The starting design was a 118-residue nanobody set against a largely helical, acidic face of its target, protease synthase and sporulation negative regulatory protein pai 1 from Bacilli.

Target sequence: MALSVKRCNLNDLDQLTEIAIETFVDTFLPNNRQKDIDQYVMNAFNSSKITDEMHNPESSFYFVFYDHELAGYLKINLGTAQTEEMGPDYLEVQRIYVRKKFQGMGIGNVLMERAVKLAQHNKKKKIWLGVWEKNVAAQIFMLNGTLKKPVHTPF

Starting nanobody: QGQLVESGGGLVQPGGSLRLSCADAGDNFDYYAYAWYRQAPGKERELVARIIVNVFTKYADFVKGRFTISRDNAKSTLYLQMNSLKPEDTAMYYCARQQLGDPDKAYWGQGTRVTVSA

Backbone model:
């Protein structure tokens, strides 16, 4: 068995779009109105929007695979690509999702370790999470044993 | 024993249209992803189309804009509108109720036969 992490490119657009929608809906539909979910999906996960994000050099997407099966993904923002004005010392984890089939296997920690390595490589001092507040299970990840909870209105 | 009931199959000439329906009498229709699969004689079952909520759809390459998947949550019913049918579309068509986050865990209907011949 093997875990691997791959940076996404434009050839991954369709696969990225599908896993992003699937994992978002699975996570948030039970606690939110369907029309709000529908509108978010239409605005955030359309191919044009994701393509623009892939072309932004301060924004990047990563897949994680478990035994060659796509298990989750990660979106990272630096500098002005951050969804809030946190400044140059921060890396934002905007999206971190693990498919339900693969939850509880430590895969979220693997993705956070990649985010930590990216922060270190880019000489960032802090990581902050831009997750949707109602998903309590996805809110908290460690950076070197230090948690940074998102502010209630990070967006 | 299935709670999924497919209908709308039949014999049609090339270039014709059919509309398949799949009624799901179970609870929580809104929480599932749904798909149509097909299986031609001697071939493996293959995805035709998948739908998540009312806005995300995925189609197999062979569909090429000819088919449209949709769902009506008020009636708990899945549809497949098939236009410009070809003889190679001849197959047993199955609806599948798929668990979000684990689509390999699917509940299958009994299928409805589509035959496209001159």
């Amino acid at each position: 068995m093997a875990l691997s992490v791959k940076r996404c490119n434009l050839n991954d657009l369709d696969q990225l779009t599908e896993i992003a929608i699937e994992t978002f809906v699975d996570t948030f539909l039970p606690n939110n109105r369907q029309k709000d979910i529908d509108q978010y999906v239409m605005n955030a996960f359309n191919s044009s929007k994701i393509t623009d994000e892939m072309h932004n050099p301060e924004s990047s997407f990563y897949f994680v695979f478990y035994d060659h099966e796509l298990a989750g993904y990660l979106k990272i923002n630096l500098g002005t690509a951050q969804t809030e004005e946190m400044g140059p010392d921060y890396l934002e984890v905007q999206r971190i999702y693990v498919r339900k089939k693969f939850q509880g296997m430590g895969i979220g920690n693997v993705l956070m370790e990649r985010a930590v390595k990216l922060a270190q490589h880019n000489k960032k001092k802090k990581i902050w999470l831009g997750v949707w507040e109602k998903n309590v299970a996805a809110q908290i990840f460690m950076l070197n044993g230090t948690l940074k909870k998102p502010v209630h209105t990070p967006f | 024993q299935g709670q999924l009931v497919e209908s709308g199959g039949g014999l049609v000439q090339p270039g014709g249209s059919l509309r398949l329906s799949c009624a799901d009498a179970g609870d929580n229709f809104d929480y599932y992803a749904y798909a149509w699969y097909r299986q031609a004689p001697g071939k493996e079952r293959e995805l035709v189309a998948r739908i998540i909520v009312n806005v995300f759809t995925k189609y197999a390459d062979f569909v090429k804009g000819r088919f449209t998947i949709s769902r009506d949550n008020a009636k708990s019913t899945l549809y497949l509108q098939m236009n410009s049918l070809k003889p190679e579309d001849t197959a047993m068509y199955y609806c599948a109720r798929q668990q979000l986050g684990d689509p390999d865990k699917a509940y299958w209907g009994q299928g409805t036969r589509v035959t496209v011949s001159a």

Residues are numbered sequentially along each chain, not by an antibody scheme. Every structure and outcome here reflects a computed view of the interface, not a laboratory measurement.

The binder's CDR2 supplied much of the contact. Its Arg50 paired with target Glu18 and Glu22, and its Lys58 with Glu18, while its Ile52, Val53, Val55 and Phe56 covered a patch including target Ile21, Val25, Val41 and Met42. In CDR1, Tyr31 rested on target Leu29 and Pro30. In CDR3, Leu100 lay against target Asp26, and Asp102 and Asp104 reached target Lys101. Each round mutated the best design so far, the incumbent.

## Round 1: positions 30, 58 and 100

Mutating aspartate 30 to phenylalanine, lysine 58 to histidine and leucine 100 to tyrosine left the nanobody a much weaker predicted binder. The variant could not be placed reliably on the target. Histidine, being mostly neutral, would probably give up the salt bridge from Lys58 to target Glu18, but no single mutation could be blamed. The starting design remained the incumbent.

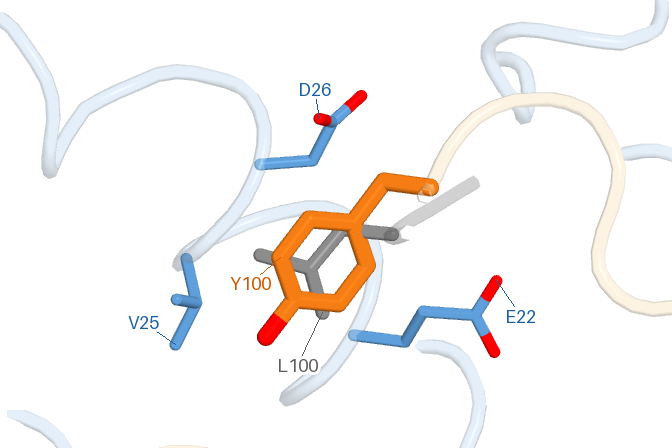
Leucine 100 to tyrosine, overlaid on the earlier pose, with the old side chain gray, the new one orange and target Glu22, Val25 and Asp26 blue. The close-ups each come from a single predicted structure, whose polar contacts are dashed; the discussion ignores those that don't recur across predictions.

## Round 2: positions 30, 54 and 100

Next came aspartate 30 to tyrosine, asparagine 54 to serine and leucine 100 to arginine. The computed verdict was a gain. Asp30 had only grazed the target, whereas Tyr30 lay against target Leu29, Gln34 and Asp38, hydrogen bonding to Asp38 and the Gln34 backbone. Ser54 turned another marginal contact into hydrogen bonds with target Asp38, and Arg100 formed a salt bridge with target Asp26.

Hydroxyl donors and added positive charge plausibly suited this acidic surface, though the credit could not be divided. All three mutations were carried forward.

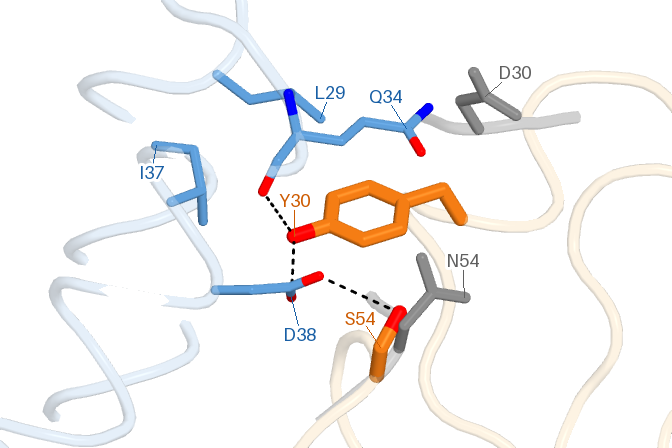
Aspartate 30 to tyrosine and asparagine 54 to serine, with target Leu29, Gln34, Ile37 and Asp38.

## Round 3: position 30

The predicted effect of tyrosine 30 to glycine was much weaker binding. No dependable binding arrangement emerged. Glycine has neither a ring to lay on target Leu29 nor a hydroxyl to offer Asp38, and it loosens the backbone. This lone mutation suggested that Tyr30 was an anchor, and the tyrosine stayed.

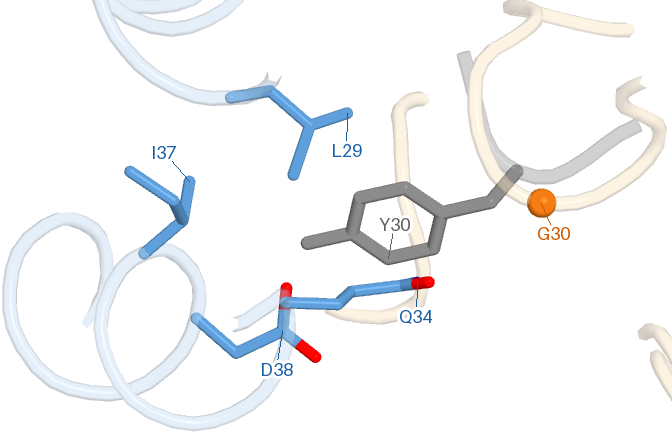
Tyrosine 30 to glycine, beside target Leu29, Gln34, Ile37 and Asp38.

## Round 4: positions 31 and 103

The variant with tyrosine 31 to asparagine and proline 103 to arginine was dropped as a worse predicted binder. Asn31 still touched target Leu29 but lost the tyrosine's packing and hydrogen bond with Asp26. Arg103 exchanged proline's contact with target Arg99 for a salt bridge to Glu18, which apparently did not make up for the losses.

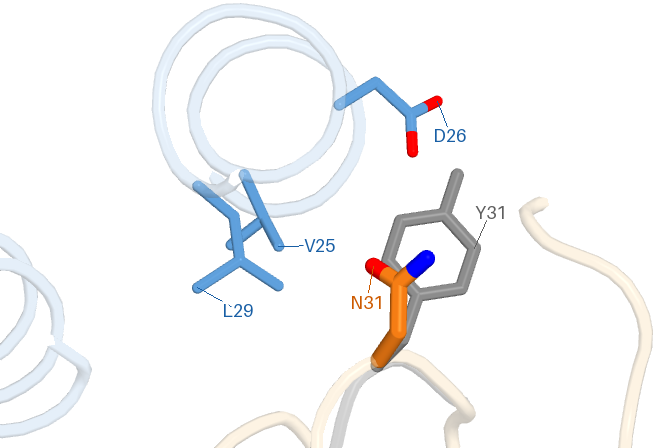
Tyrosine 31 to asparagine, with target Val25, Asp26 and Leu29.

## Round 5: positions 50, 54 and 102

This round combined arginine 50 to glutamate, serine 54 to asparagine and aspartate 102 to asparagine. Predicted affinity fell sharply, and the incumbent stood. With the variant's placement uncertain, only the old contacts offered clues. Glu50 would put negative charge near target Glu18, Asn102 could not keep the salt bridge to target Lys101, and the serine that had bonded to target Asp38 was gone.

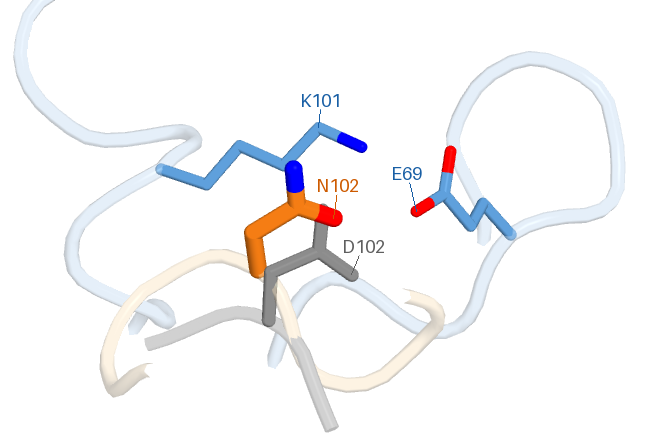
Aspartate 102 to asparagine, overlaid on the earlier pose near target Glu69 and Lys101.

## Round 6: positions 34, 54 and 100

Mutating tyrosine 34 to threonine, serine 54 to asparagine and arginine 100 to isoleucine left a weaker predicted binder, which was set aside. Binder position 34 made no lasting contact either way. Asn54 merely brushed target Asp38, where serine had hydrogen bonded. Ile100 settled against target Glu18, Ile21 and Glu22, but the salt bridges from Arg100 to target Asp26 and from Asp102 to target Lys101 disappeared. The lost polar contacts probably outweighed the new packing.

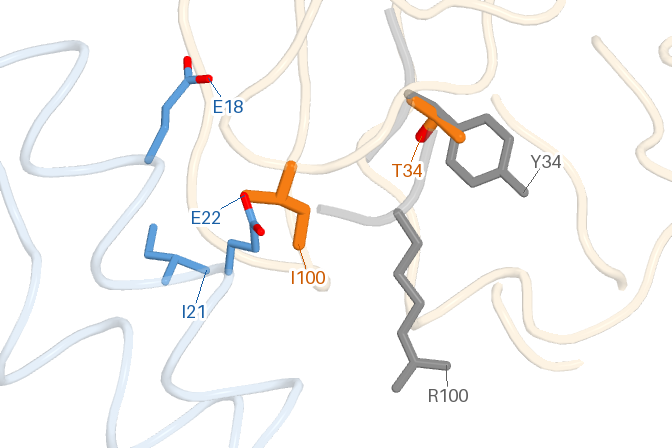
Arginine 100 to isoleucine and tyrosine 34 to threonine, with the old binder overlaid on the new pose beside target Glu18, Ile21 and Glu22.

## Round 7: positions 50 and 56

For arginine 50 to lysine with phenylalanine 56 to leucine, the computed verdict was a heavy loss, and neither was retained. The complex had no trustworthy geometry. Lysine preserved the charge that had paired with target Glu18, so suspicion fell more on losing the aromatic ring over target Thr17, Glu18 and Ile21, although the paired mutations could not establish this.

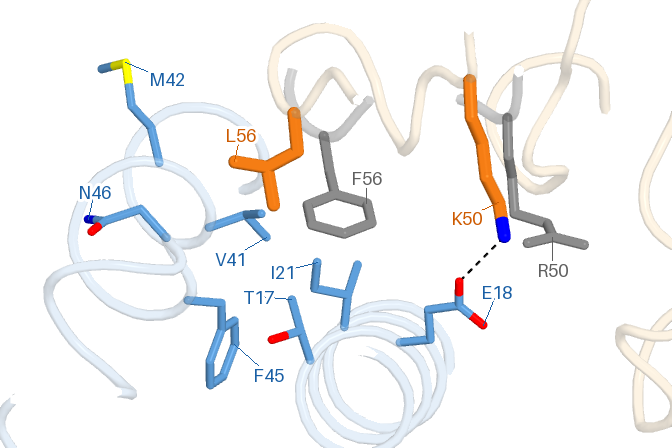
Phenylalanine 56 to leucine and arginine 50 to lysine, with target residues including Thr17, Glu18, Ile21 and Val41.

## Round 8: positions 54 and 104

The expected effect of serine 54 to arginine with aspartate 104 to histidine was weaker binding. Arg54 formed a salt bridge with target Asp38, and His104 lay against target Glu69, relieving a close approach of like charges. Against that, the serine's hydrogen bonds went, as did the bond from binder Tyr31 to target Asp26. Those bonds may have mattered more than better charge matching. The incumbent was unchanged.

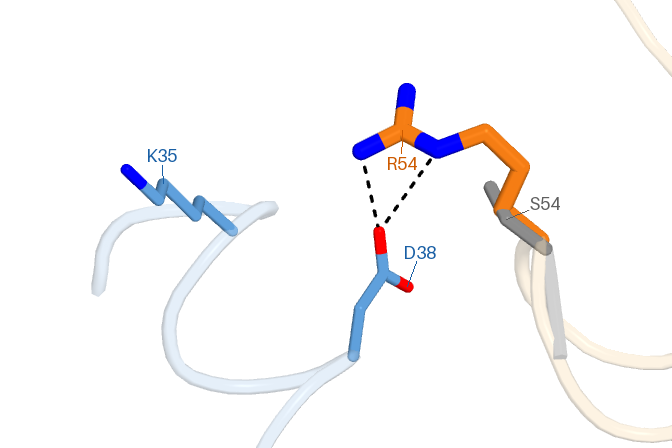
Serine 54 to arginine, near target Lys35 and Asp38.

## Round 9: positions 30, 31 and 104

The variant with tyrosine 30 to glutamine, tyrosine 31 to glutamine and aspartate 104 to arginine was discarded, being predicted to bind far worse. It found no convincing seat on the target. Glutamine can hydrogen bond but lacks a broad ring, so removing both tyrosines from around target Leu29 was a plausible cause. The part played by Arg104 remained unknown.

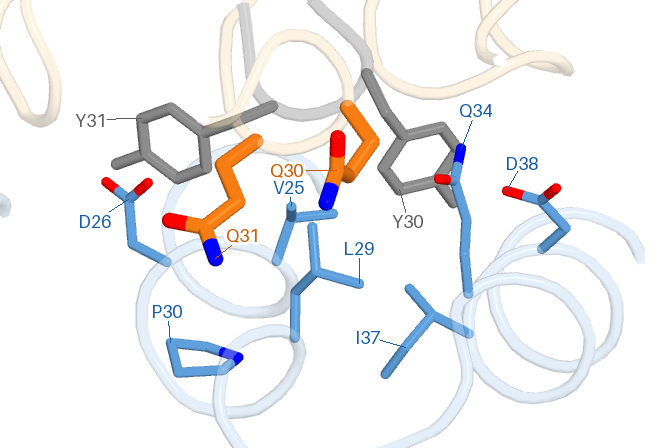
Tyrosine 30 to glutamine and tyrosine 31 to glutamine, with target residues including Asp26, Leu29, Gln34 and Asp38.

## Round 10: position 56

Phenylalanine 56 to tyrosine was tried alone, and predicted affinity improved. The ring kept its place on target Thr17, Glu18 and Ile21, and the residue gained a hydrogen bond to Glu18. Adding a bond while preserving the packing probably explained the gain, even though binder Arg100 lost its salt bridge to target Asp26. Tyr56 joined the incumbent.

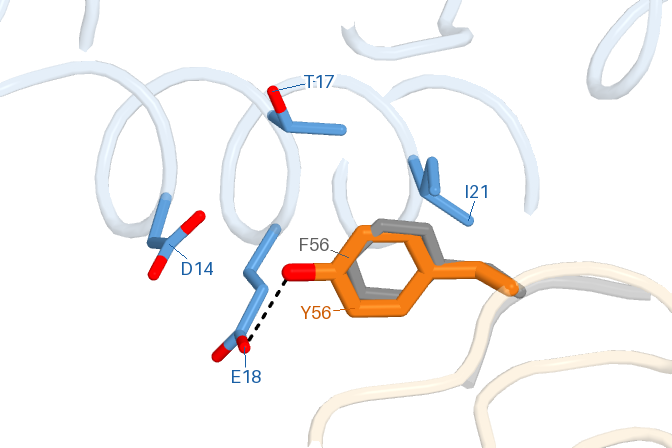
Phenylalanine 56 to tyrosine, with target Asp14, Thr17, Glu18 and Ile21.

## Round 11: positions 53, 99 and 103

Mutating valine 53 to glycine, glutamine 99 to glutamate and proline 103 to arginine left a far weaker predicted binder, and the incumbent held. No clear pose was found. Glycine would remove the valine's hydrophobic contact with target Ile21 and Val41, while Glu99 added negative charge at a position with no regular contact. Neither effect could be separated from replacing Pro103, which had rested on target Glu22.

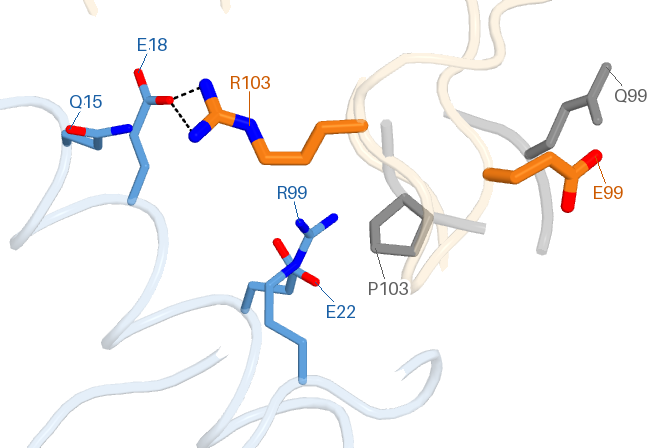
Proline 103 to arginine and glutamine 99 to glutamate, with target Gln15, Glu18, Glu22 and Arg99.

## Round 12: positions 30, 54 and 103

Next were tyrosine 30 to phenylalanine, serine 54 to aspartate and proline 103 to alanine. The computed verdict was a large loss, so none was kept. The pose was unresolved, but Phe30 lacked the hydroxyl for bonding to target Gln34 and Asp38, and Asp54 would face that same Asp38 with a like charge. Either could have hurt, as could the freer backbone at Ala103.

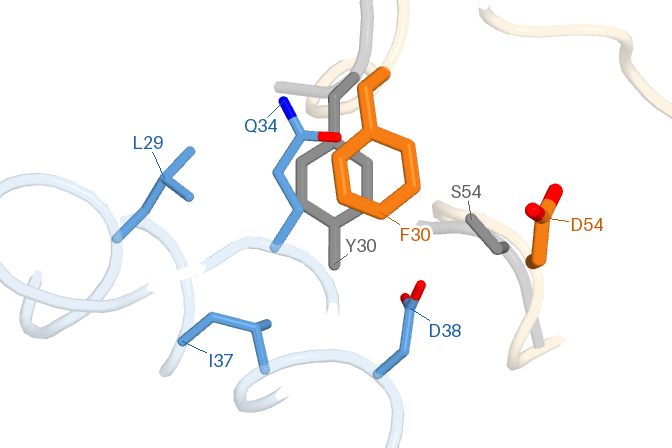
Tyrosine 30 to phenylalanine and serine 54 to aspartate, overlaid on the earlier pose near target Leu29, Gln34, Ile37 and Asp38.

## Round 13: position 31

For tyrosine 31 to asparagine, now on its own, the modelled effect was weaker binding. Tyr31 had covered target Val25, Asp26 and Leu29 and hydrogen bonded to Asp26, whereas the shorter asparagine only skimmed Val25 and Leu29. Binder Arg100 regained its salt bridge to target Asp26, apparently too little to replace the tyrosine, which was retained.

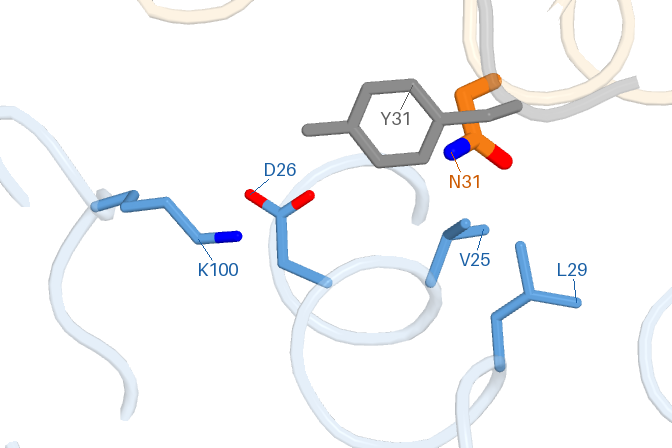
Tyrosine 31 to asparagine, beside target Val25, Asp26, Leu29 and Lys100.

## Round 14: positions 31 and 56

The variant pairing tyrosine 31 to asparagine with tyrosine 56 to isoleucine was rejected as a far worse predicted binder. Asn31 again scarcely reached the target. Ile56 kept target Ile21 and picked up Val41 and Asn46, but abandoned Thr17 and Glu18, including the hydrogen bond. Binder Val55 also lost target Val41. The steeper fall than with Asn31 alone suggested that a branched hydrophobe was a poor substitute for Tyr56.

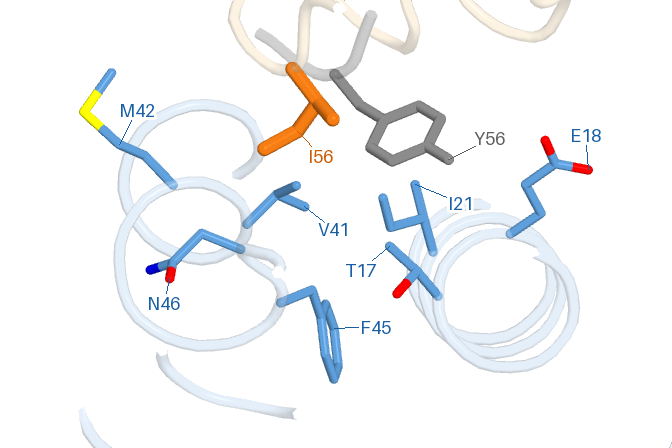
Tyrosine 56 to isoleucine, with target residues including Thr17, Glu18, Ile21, Val41 and Asn46.

## Round 15: positions 50 and 103

Arginine 50 to lysine was combined with proline 103 to arginine. Predicted affinity improved, and both entered the incumbent. Lys50 kept the salt bridge to target Glu18 and also packed against it. Arg103 preserved proline's contact with target Glu22 and added a salt bridge to Asp26, a plausible source of the gain.

Neither mutation was tested alone, and both had appeared in losing variants. A poor combination therefore did not rule out each of its members.

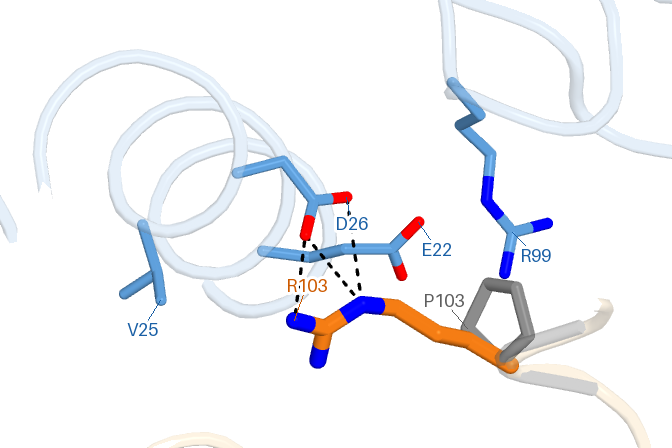
Proline 103 to arginine, with target Glu22, Val25, Asp26 and Arg99.

## The resulting design and the target's preferences

The round 15 design was the best overall, with a confidently modelled interface and far better predicted binding than the start. Its new residues were Tyr30, Lys50, Ser54, Tyr56, Arg100 and Arg103, although Arg100 no longer made a steady contact.

Final nanobody: QGQLVESGGGLVQPGGSLRLSCADAGDNFYYYAYAWYRQAPGKERELVAKIIVSVYTKYADFVKGRFTISRDNAKSTLYLQMNSLKPEDTAMYYCARQQRGDRDKAYWGQGTRVTVSA

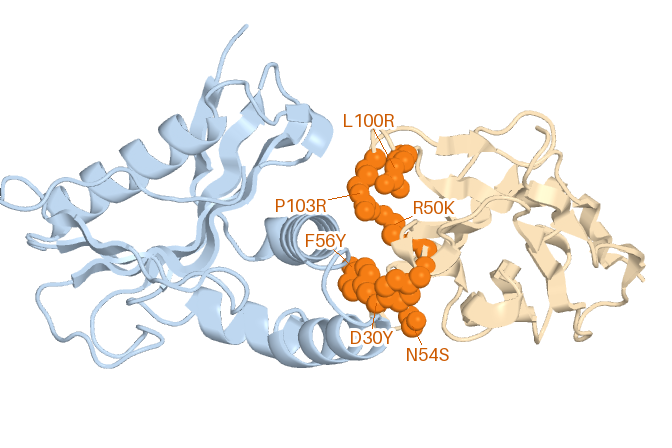
The whole final complex, with the target pale blue, the binder pale orange and side chains that differ from the start as orange spheres.

The predictions favored tyrosines at binder positions 30, 31 and 56, each combining ring packing with a hydrogen bond to a target carboxylate: Asp38, Asp26 and Glu18, respectively. The best designs also had a small hydroxyl side chain at binder position 54, beside target Asp38, and kept hydrophobic residues at 52, 53 and 55 over target Ile21, Val41 and Met42.

Around this core, the favored design matched charges. Its Lys50, Lys58 and Arg103 met target Glu18, Asp14 and Asp26, while its Asp102 and Asp104 met target Lys101 and Arg99.

The predictions argued most directly against replacing the three tyrosines with smaller, nonaromatic residues. More tentatively, because these mutations came in combinations, they disfavored acidic residues at binder positions 50 and 54, larger residues at 54, glycine at 53, and loss of charge at 58 or 102.